The target is a co-chaperone DjlA N-terminal domain-containing protein from Bacteroidota.

Target sequence: MLTSRPFWDGIGGLAYAFAKADQNISPEEMRAFAEKIEKSFRHIPTNFPGRAEAILQLFYTLDYPPEKAYAEALQNLSTVKEEVRNYRFDILDVFRTVIGADGLLHPKEEEFLRRLDADLARISE

Starting minibinder sequence: RRRPSPLRRRLRRAARAAGDDRDAFVEALKGFDISSLVDEVFDLAAEQLGEPYSPSFDVVERLRILLSR

The two are predicted to dock like this:
């Protein structure tokens, strides 16, 4: 199933909300994170490669509020419920892998993943 | 036949008003919808460079360049 613009706008917003939730991330760290997000989602078919990375970069440059970005990401995903239903577990697997790549998950990272799981389940229904 | 959209005209106006002041342009961009800005950078890159959009980490700088041409 091909994924559309709101799907990737959602992914970009979720990634941004995670990266900014607890810390000041440097431009270099954000760049590396954006590349890892883009690479990790390459298995999902799309006509909009690079869109999540571009969204993430814009949010970072504009210093967007992370909780607002999260809420808007869910709004975008809620407009493409079939795509979310089809890829819900892929989304969770990518975020779990990317978040956990540097070692043990901190409690706030586990909370983010638990929140995301619940929110995606609600959209998928 | 190409007609600049109202969004593109508004972006060009913001870019011209900011000139070389990146921070002023960033502030102006906060008044735009994020998804619309990404749509526009994709469209401008395809139109002016004749290539599929390839993400650049500095989307704001790409917008400044593409809007000035």
């Amino acid at each position: 199933m091909l994924t559309s613009r709101p799907f990737w706008d959602g992914i970009g917003g979720l990634a941004y909300a995670f990266a900014k939730a607890d810390q000041n991330i440097s431009p270099e760290e954000m760049r590396a994170f954006a590349e890892k997000i883009e690479k990790s989602f390459r298995h999902i078919p799309t006509n909009f490669p690079g869109r999540a990375e571009a969204i993430l970069q814009l949010f970072y440059t504009l210093d967007y509020p992370p909780e607002k970005a999260y809420a808007e990401a869910l709004q975008n995903l809620s407009t493409v419920k079939e795509e979310v239903r089809n890829y819900r577990f892929d989304i969770l697997d990518v975020f779990r892998t990317v978040i956990g790549a540097d070692g043990l998950l901190h409690p706030k990272e586990e909370e983010f993943l638990r929140r995301l799981d619940a929110d995606l389940a609600r959209i998928s229904e | 036949r190409r007609r600049p959209s109202p969004l593109r005209r508004r972006l060009r106006r913001a870019a011209r008003a900011a000139g070389d002041d990146r921070d002023a342009f960033v502030e102006a961009l906060k008044g735009f919808d994020i998804s619309s800005l990404v749509d526009e950078v994709f469209d401008l890159a395809a139109e002016q460079l004749g290539e599929p959009y390839s993400p650049s980490f500095d989307v704001v700088e790409r917008l400044r360049i593409l809007l000035s041409r």

All structures and binding outcomes described here are computed predictions, and none has been measured.

## Variant 1: I34L

The I34L form of the binder is predicted to grip the target less tightly than the starting design, which remains the baseline. In binder helix 3, I34 rests against target L58, F59 and Y64. Leucine keeps these partners and also reaches target L62, so the contacts alone do not explain the loss.

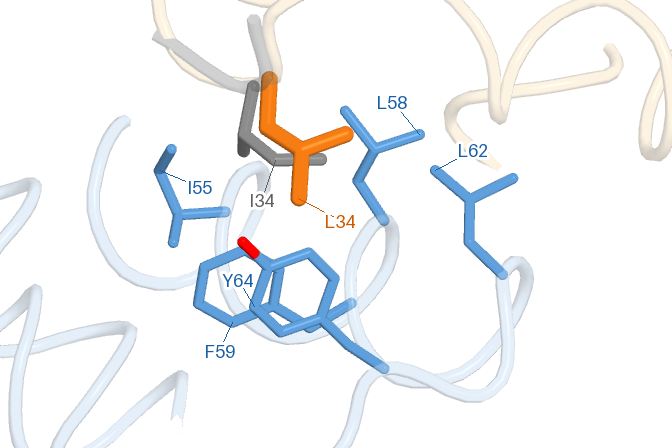
I34L beside target I55, L58, F59, L62 and Y64, with the old side chain gray, the new one orange and target residues blue. Throughout, dashed lines are the polar contacts of just the one model drawn; the description keeps to bonds found in a majority of the models.

## Variant 2: S35L/D58H

In the S35L/D58H variant, predicted recognition of the target is poorer than in the baseline. Binder S35, in helix 3, hydrogen-bonds to target D9 and has a backbone hydrogen bond with target R51. Leucine trades both for packing against D9, while the loop histidine only grazes target R31 and Q57. Binder V26 also shifts from target L62 to T61. The lost bonds may go uncompensated here, but neither replacement is tested alone.

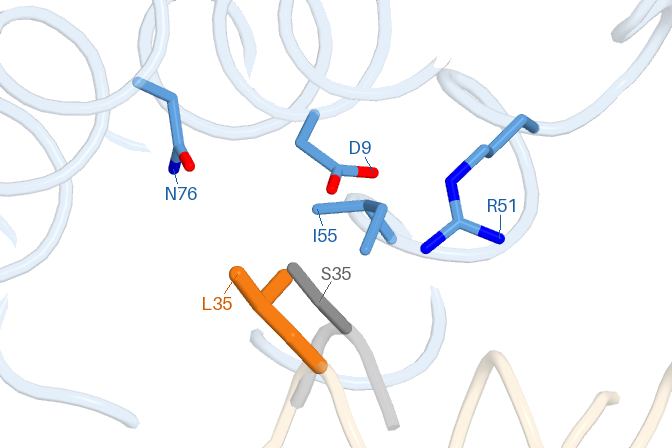
S35L with target D9, R51, I55 and N76.

## Variant 3: D39E/V59L

In the presence of D39E/V59L, modelled binding appears greatly diminished. Glutamate preserves the salt bridges from binder helix 3 to target R5 and R51. In helix 4, leucine keeps target A54 but exchanges Q57 for L58. Binder S35 loses its backbone bond with target R51, and binder F57 leaves target R31. Both replacements add length without changing chemistry, which suggests limited room at one or both sites.

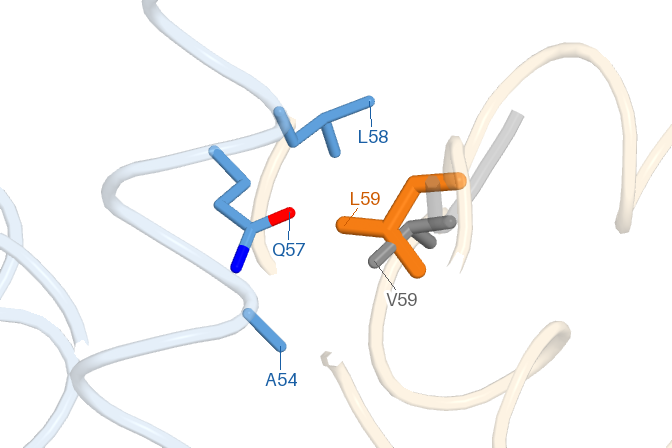
V59L with target A54, Q57 and L58.

## Variant 4: V26L/D39F/V59T

V26L/D39F/V59T is predicted to be a major setback, and the binder cannot be placed reliably on the target. In the baseline, binder V26 in helix 2 touches target L62, binder D39 pairs with target R5 and R51, and binder V59 meets target A54 and Q57. Phenylalanine cannot form salt bridges, a plausible cause, although the other replacements may contribute.

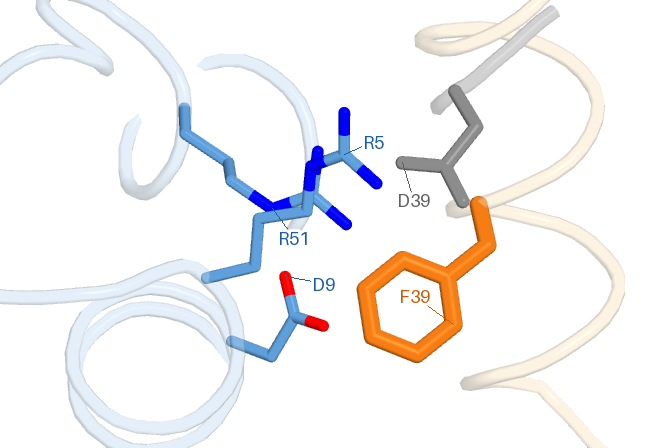
D39F with target R5, D9 and R51.

## Variant 5: K30L

K30L worsens predicted affinity for the target. Binder K30, in helix 2, lies against target L62, and leucine does the same. A more hydrophobic side chain might seem to suit that neighbor, but it finds no new partner, and the contacts leave the decline unexplained.

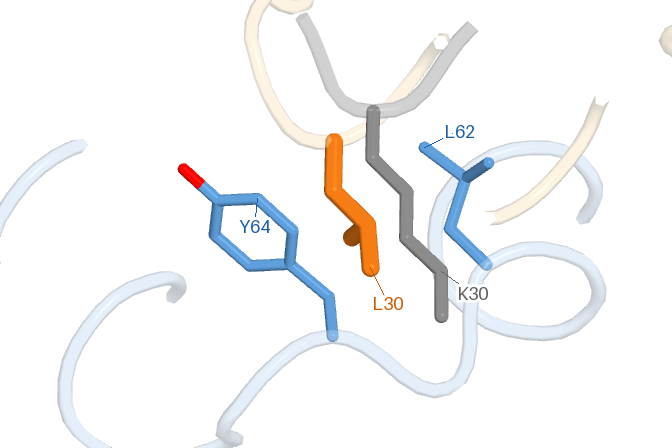
K30L with target L62 and Y64.

## Variant 6: I34P/D58H

With I34P/D58H, the computed affinity of the binder rises, and this pair becomes part of the baseline. Proline keeps target F59 and Y64, though it loses L58 in this model. Its rigid ring may suit a position at the start of helix 3. In the loop, binder D58 only brushes target Q57, whereas histidine packs against it and forms a hydrogen bond. D58H also appears in the weaker variant 2, so neither replacement can take sole credit.

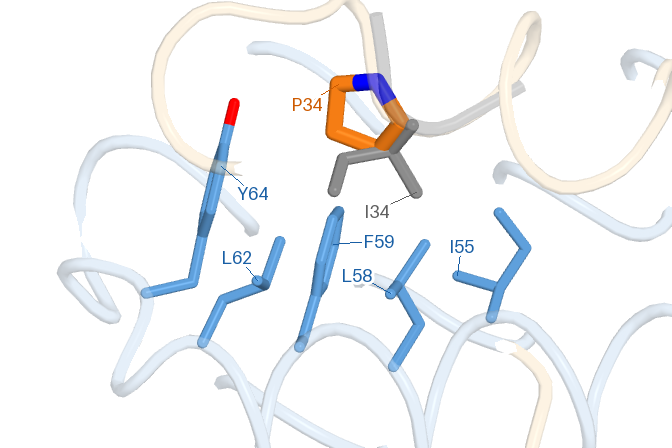
I34P with target I55, L58, F59, L62 and Y64.

## Variant 7: S35L/S36A/S56R

The S35L/S36A/S56R form is predicted to grip the target more tightly, and all three replacements carry forward. Binder L35 again gives up serine's hydrogen bonds, but now lies against target I55 as well as D9. Neighboring position 36 has no lasting contact as either residue. In the loop, R56 gains a backbone hydrogen bond with target R31, which serine lacks, and binder H58 now packs and hydrogen-bonds with target T61.

S35L thus occurs in both a loss and a gain. Its value may depend on its surroundings, or its companions may supply the benefit.

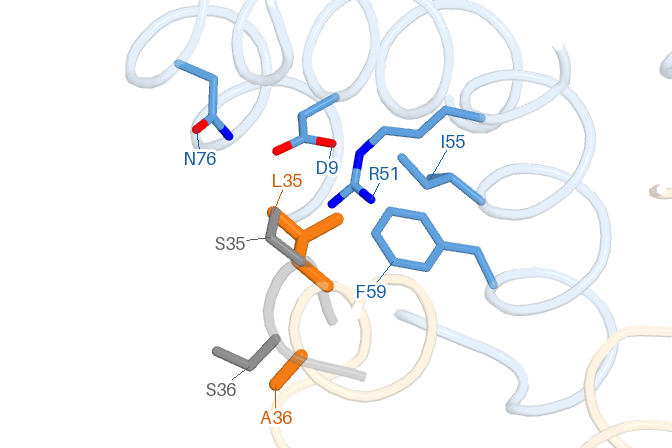
S35L and S36A with target D9, R51, I55, F59 and N76.

## Variant 8: R22K/L29I/P55F

In the R22K/L29I/P55F variant, modelled recognition is far poorer than in the baseline. In binder helix 2, position 22 loses a faint contact with target T61, while I29 settles against target L62. The larger contact change is in the loop: binder P55 fits against target G50 and E53 and has a backbone bond with Q57, whereas phenylalanine merely skims target A54. Losing that compact fit probably matters, and a new salt bridge from binder R56 to target E53 does not rescue the variant.

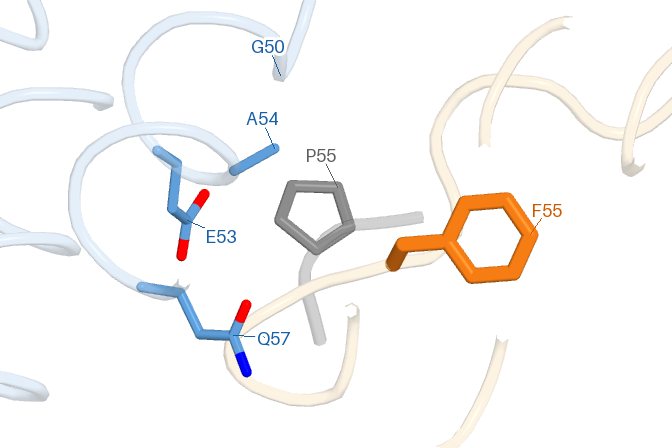
P55F with target G50, E53, A54 and Q57.

## Variant 9: F42R

In the presence of F42R, predicted binding appears diminished. Binder F42, in helix 3, lies against target R51. Arginine instead meets target F48 and hydrogen-bonds to the backbone of target N47. Binder V38 loses target I55, while binder R56 gains a salt bridge to target E35. An aromatic ring seems a better neighbor for target R51 than another positive charge.

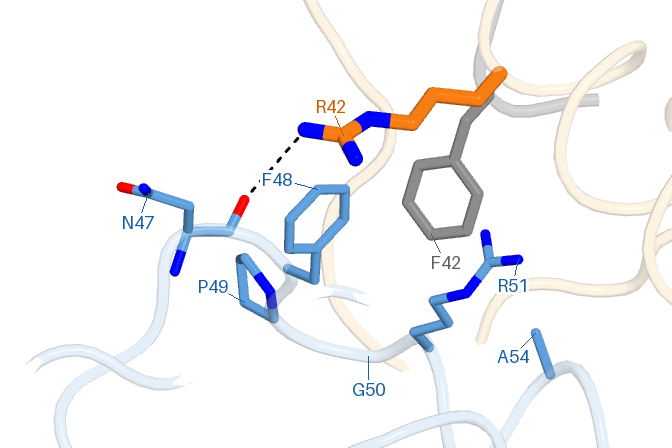
F42R with target N47, F48, P49, G50, R51 and A54.

## Variant 10: R62V

R62V is likely a setback, according to the prediction. Neither side chain at this position in binder helix 4 holds a contact with the target, so the interface offers no explanation. Valine's lower preference for helices is one possible cause.

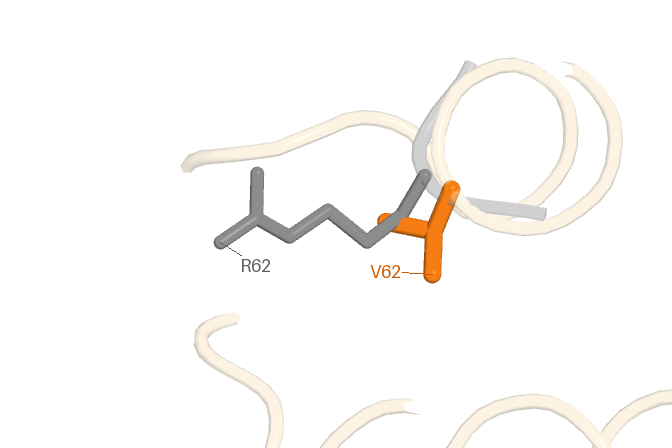
R62V, with no target residue near enough to draw.

## Variant 11: P34M/F42Y

P34M/F42Y sharply worsens predicted affinity. In the current baseline, binder P34 touches target L58, F59 and Y64, and methionine adds target L62. Farther along helix 3, tyrosine stays against target R51 and adds hydrogen bonds to the backbone of target P49 and R51. These gains do not explain the result. Losing proline's rigidity or burying a hydroxyl could cost more than the contacts return.

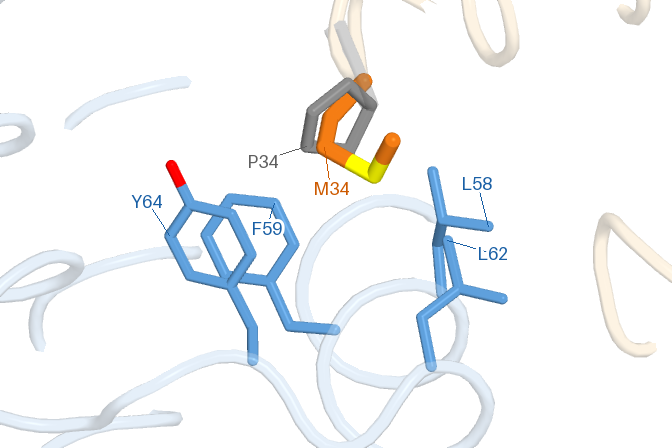
P34M with target L58, F59, L62 and Y64.

## Variant 12: D39R

With D39R, computed affinity falls. The salt bridges from binder D39 to target R5 and R51 disappear, and the new arginine puts a positive charge beside R5. Extra packing by binder V38 and a backbone bond between binder V59 and target Q57 do not make up the difference. This single replacement is the clearest evidence that the site prefers an acid.

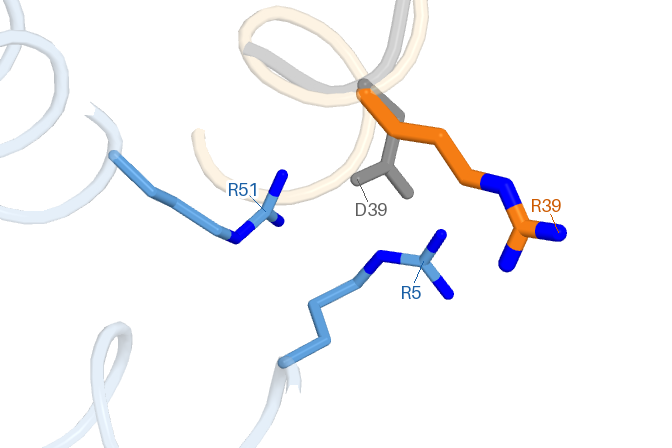
D39R with target R5 and R51.

## Variant 13: R22D/H58S

The R22D/H58S form is expected to grip the target far less tightly. Binder H58 both packs against and hydrogen-bonds to target T61, while the shorter serine holds no contact. Aspartate at binder position 22 also loses a marginal touch on T61, and binder P55 slips off target G50. Loss of a loop anchor is a reasonable reading, though the charge reversal in helix 2 could matter too.

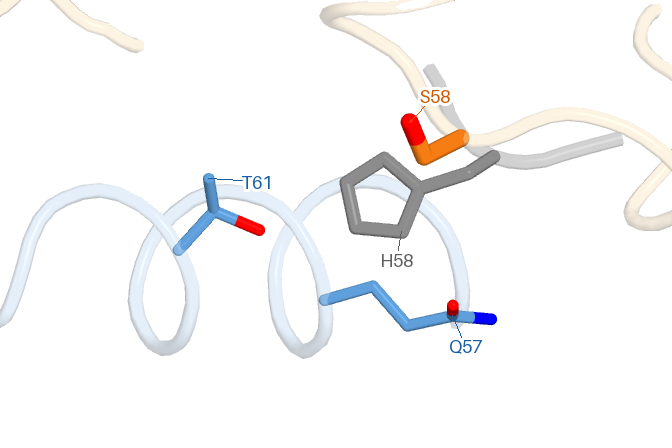
H58S with target Q57 and T61.

## Variant 14: R56L/V60I

In the R56L/V60I variant, predicted recognition is much poorer than in the baseline. Binder position 56 loses its backbone bond with target R31 and only brushes target E53 and Q57. In helix 4, isoleucine sits more firmly against target T61 than valine does, but binder H58 loses its hold on that threonine. The larger side chain may displace the histidine, or the altered loop may pull it away.

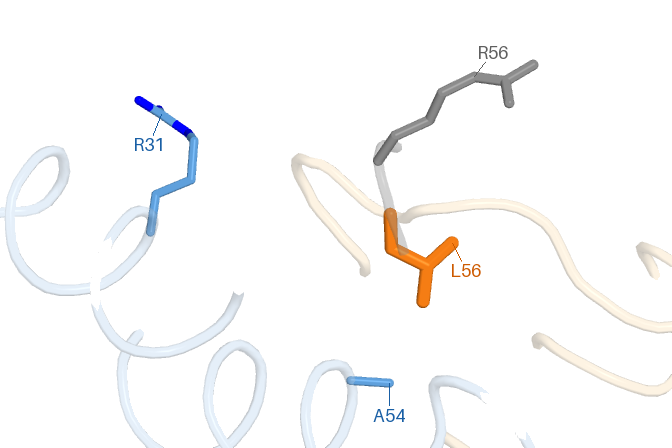
R56L with target R31 and A54.

## Variant 15: V26L/V59D

In the presence of V26L/V59D, modelled binding appears severely diminished, and no dependable bound arrangement emerges. In the baseline, binder V26 touches target T61 and binder V59 touches target L58. Placing a charged aspartate against leucine is probably costly. However, V26L is also present in variant 4, which likewise has no reliable placement, so it may share responsibility.

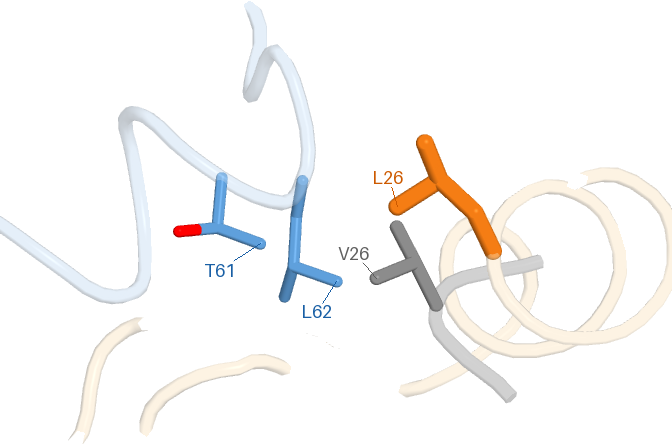
V26L with target T61 and L62.

## Variant 16: Y53L

Y53L is predicted to be a large setback. Binder Y53 reaches from the loop to target A54, a contact that leucine does not sustain. Binder P55 also comes away from target G50 and E53. This suggests that tyrosine positions the loop and matters more than its modest direct contact implies.

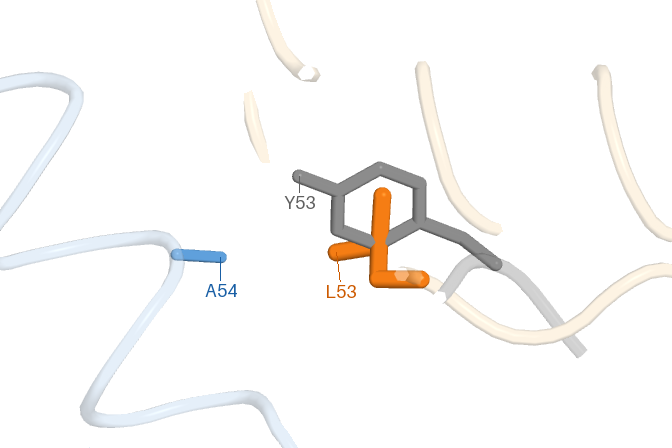
Y53L with target A54.

## Variant 17: A45S

A45S improves predicted affinity and joins the baseline. Neither alanine nor serine at this site in binder helix 3 makes a persistent target contact, but binder V59 gains packing against target Q57. An indirect adjustment of the binder's helices is possible, though the contacts do not show how it would arise.

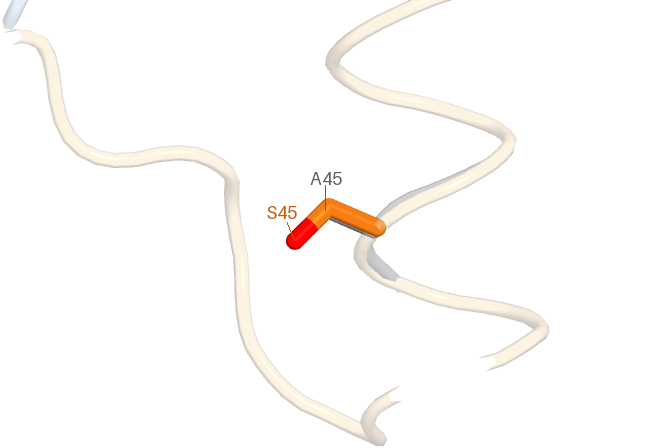
A45S, with no target residue near enough to draw.

## Variant 18: F42I/Y53L/V59I

With F42I/Y53L/V59I, computed affinity falls steeply. Binder I42 scarcely reaches target R51, binder L53 loses tyrosine's now faint contact with target A54, and binder I59 keeps target L58 but loses Q57. Binder V26 and H58 both release target T61. Y53L is already very damaging alone, so the cost of the other two replacements is uncertain.

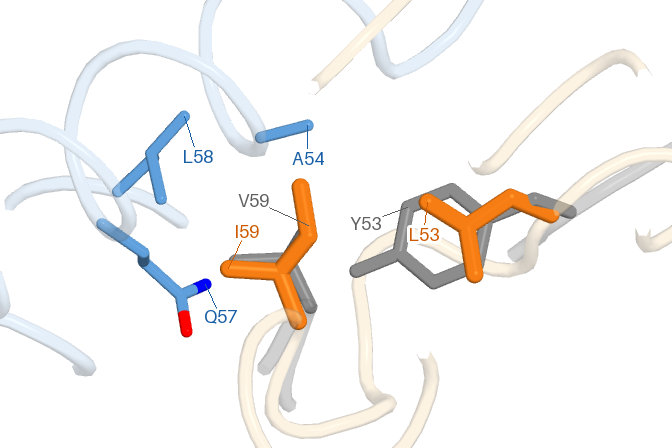
V59I and Y53L with target A54, Q57 and L58.

## Variant 19: L29V/D39I

The L29V/D39I form is predicted to hold the target far less tightly, and its position in the complex is too uncertain to assign contacts. Binder L29, in helix 2, only grazes target L62 in the baseline, while binder D39 bridges target R5 and R51. Removing the acid is the likelier cause, although valine could also unsettle helix 2.

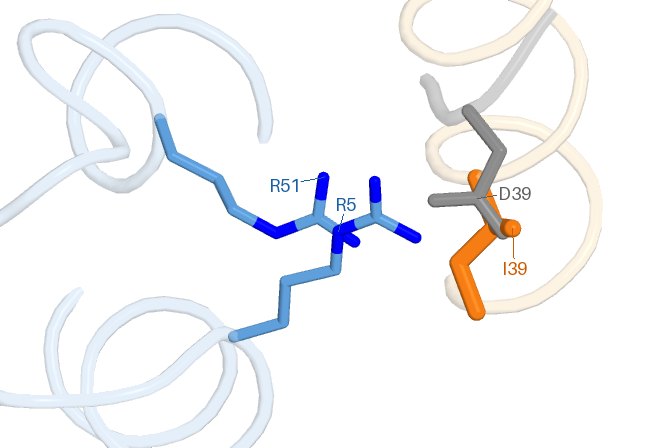
D39I with target R5 and R51.

## The resulting design

The best design carries I34P/S35L/S36A/A45S/S56R/D58H, from variants 6, 7 and 17. It is predicted to bind far better than the starting design, with a confidently modelled interface.

Final sequence: RRRPSPLRRRLRRAARAAGDDRDAFVEALKGFDPLALVDEVFDLSAEQLGEPYSPRFHVVERLRILLSR

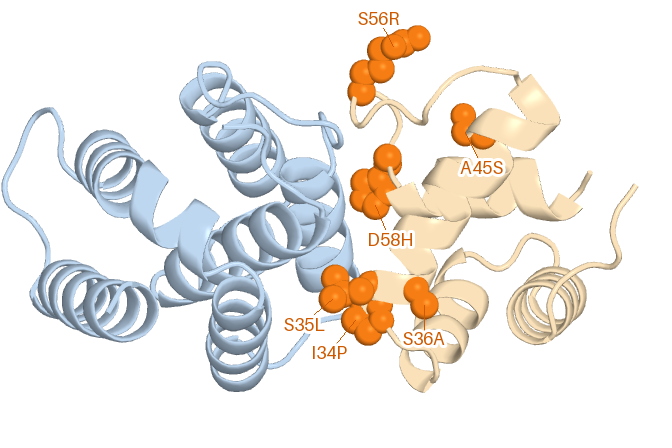
The whole final complex, with the target pale blue, the binder pale orange and side chains that differ from the start as orange spheres.

## What this target wants from a binder

The predictions favor aspartate at binder position 39, paired with target R5 and R51, and phenylalanine at 42 lying against the same R51. Beside this charged site, they favor nonpolar packing from helix 3: binder P34 on target L58, F59 and Y64, binder L35 and V38 on target I55, and binder L37 on target L58. Positions 37 and 38 are never varied, so their preferences remain untested.

In the binder loop, the favored set is tyrosine at 53, apparently supporting a compact proline at 55 against target G50 and E53, arginine at 56, and histidine at 58 bonded to target T61. Small valines complete the face, with binder V59 on target Q57 and L58, and binder V26 and V60 on target T61. Binder K30, against target L62, is preferred to leucine. Away from direct contact, the models prefer binder S45 to alanine and R62 to valine.

The predictions argue against removing the acid at binder position 39, putting a positive charge at 39 or 42, and replacing Y53 with leucine. Variants with bulkier residues at 26, 55, 59 or 60, or polar ones at 59, also fare badly, although that evidence comes entirely from combined replacements. Added contacts alone are a poor guide, since several variants gain them and still lose predicted affinity.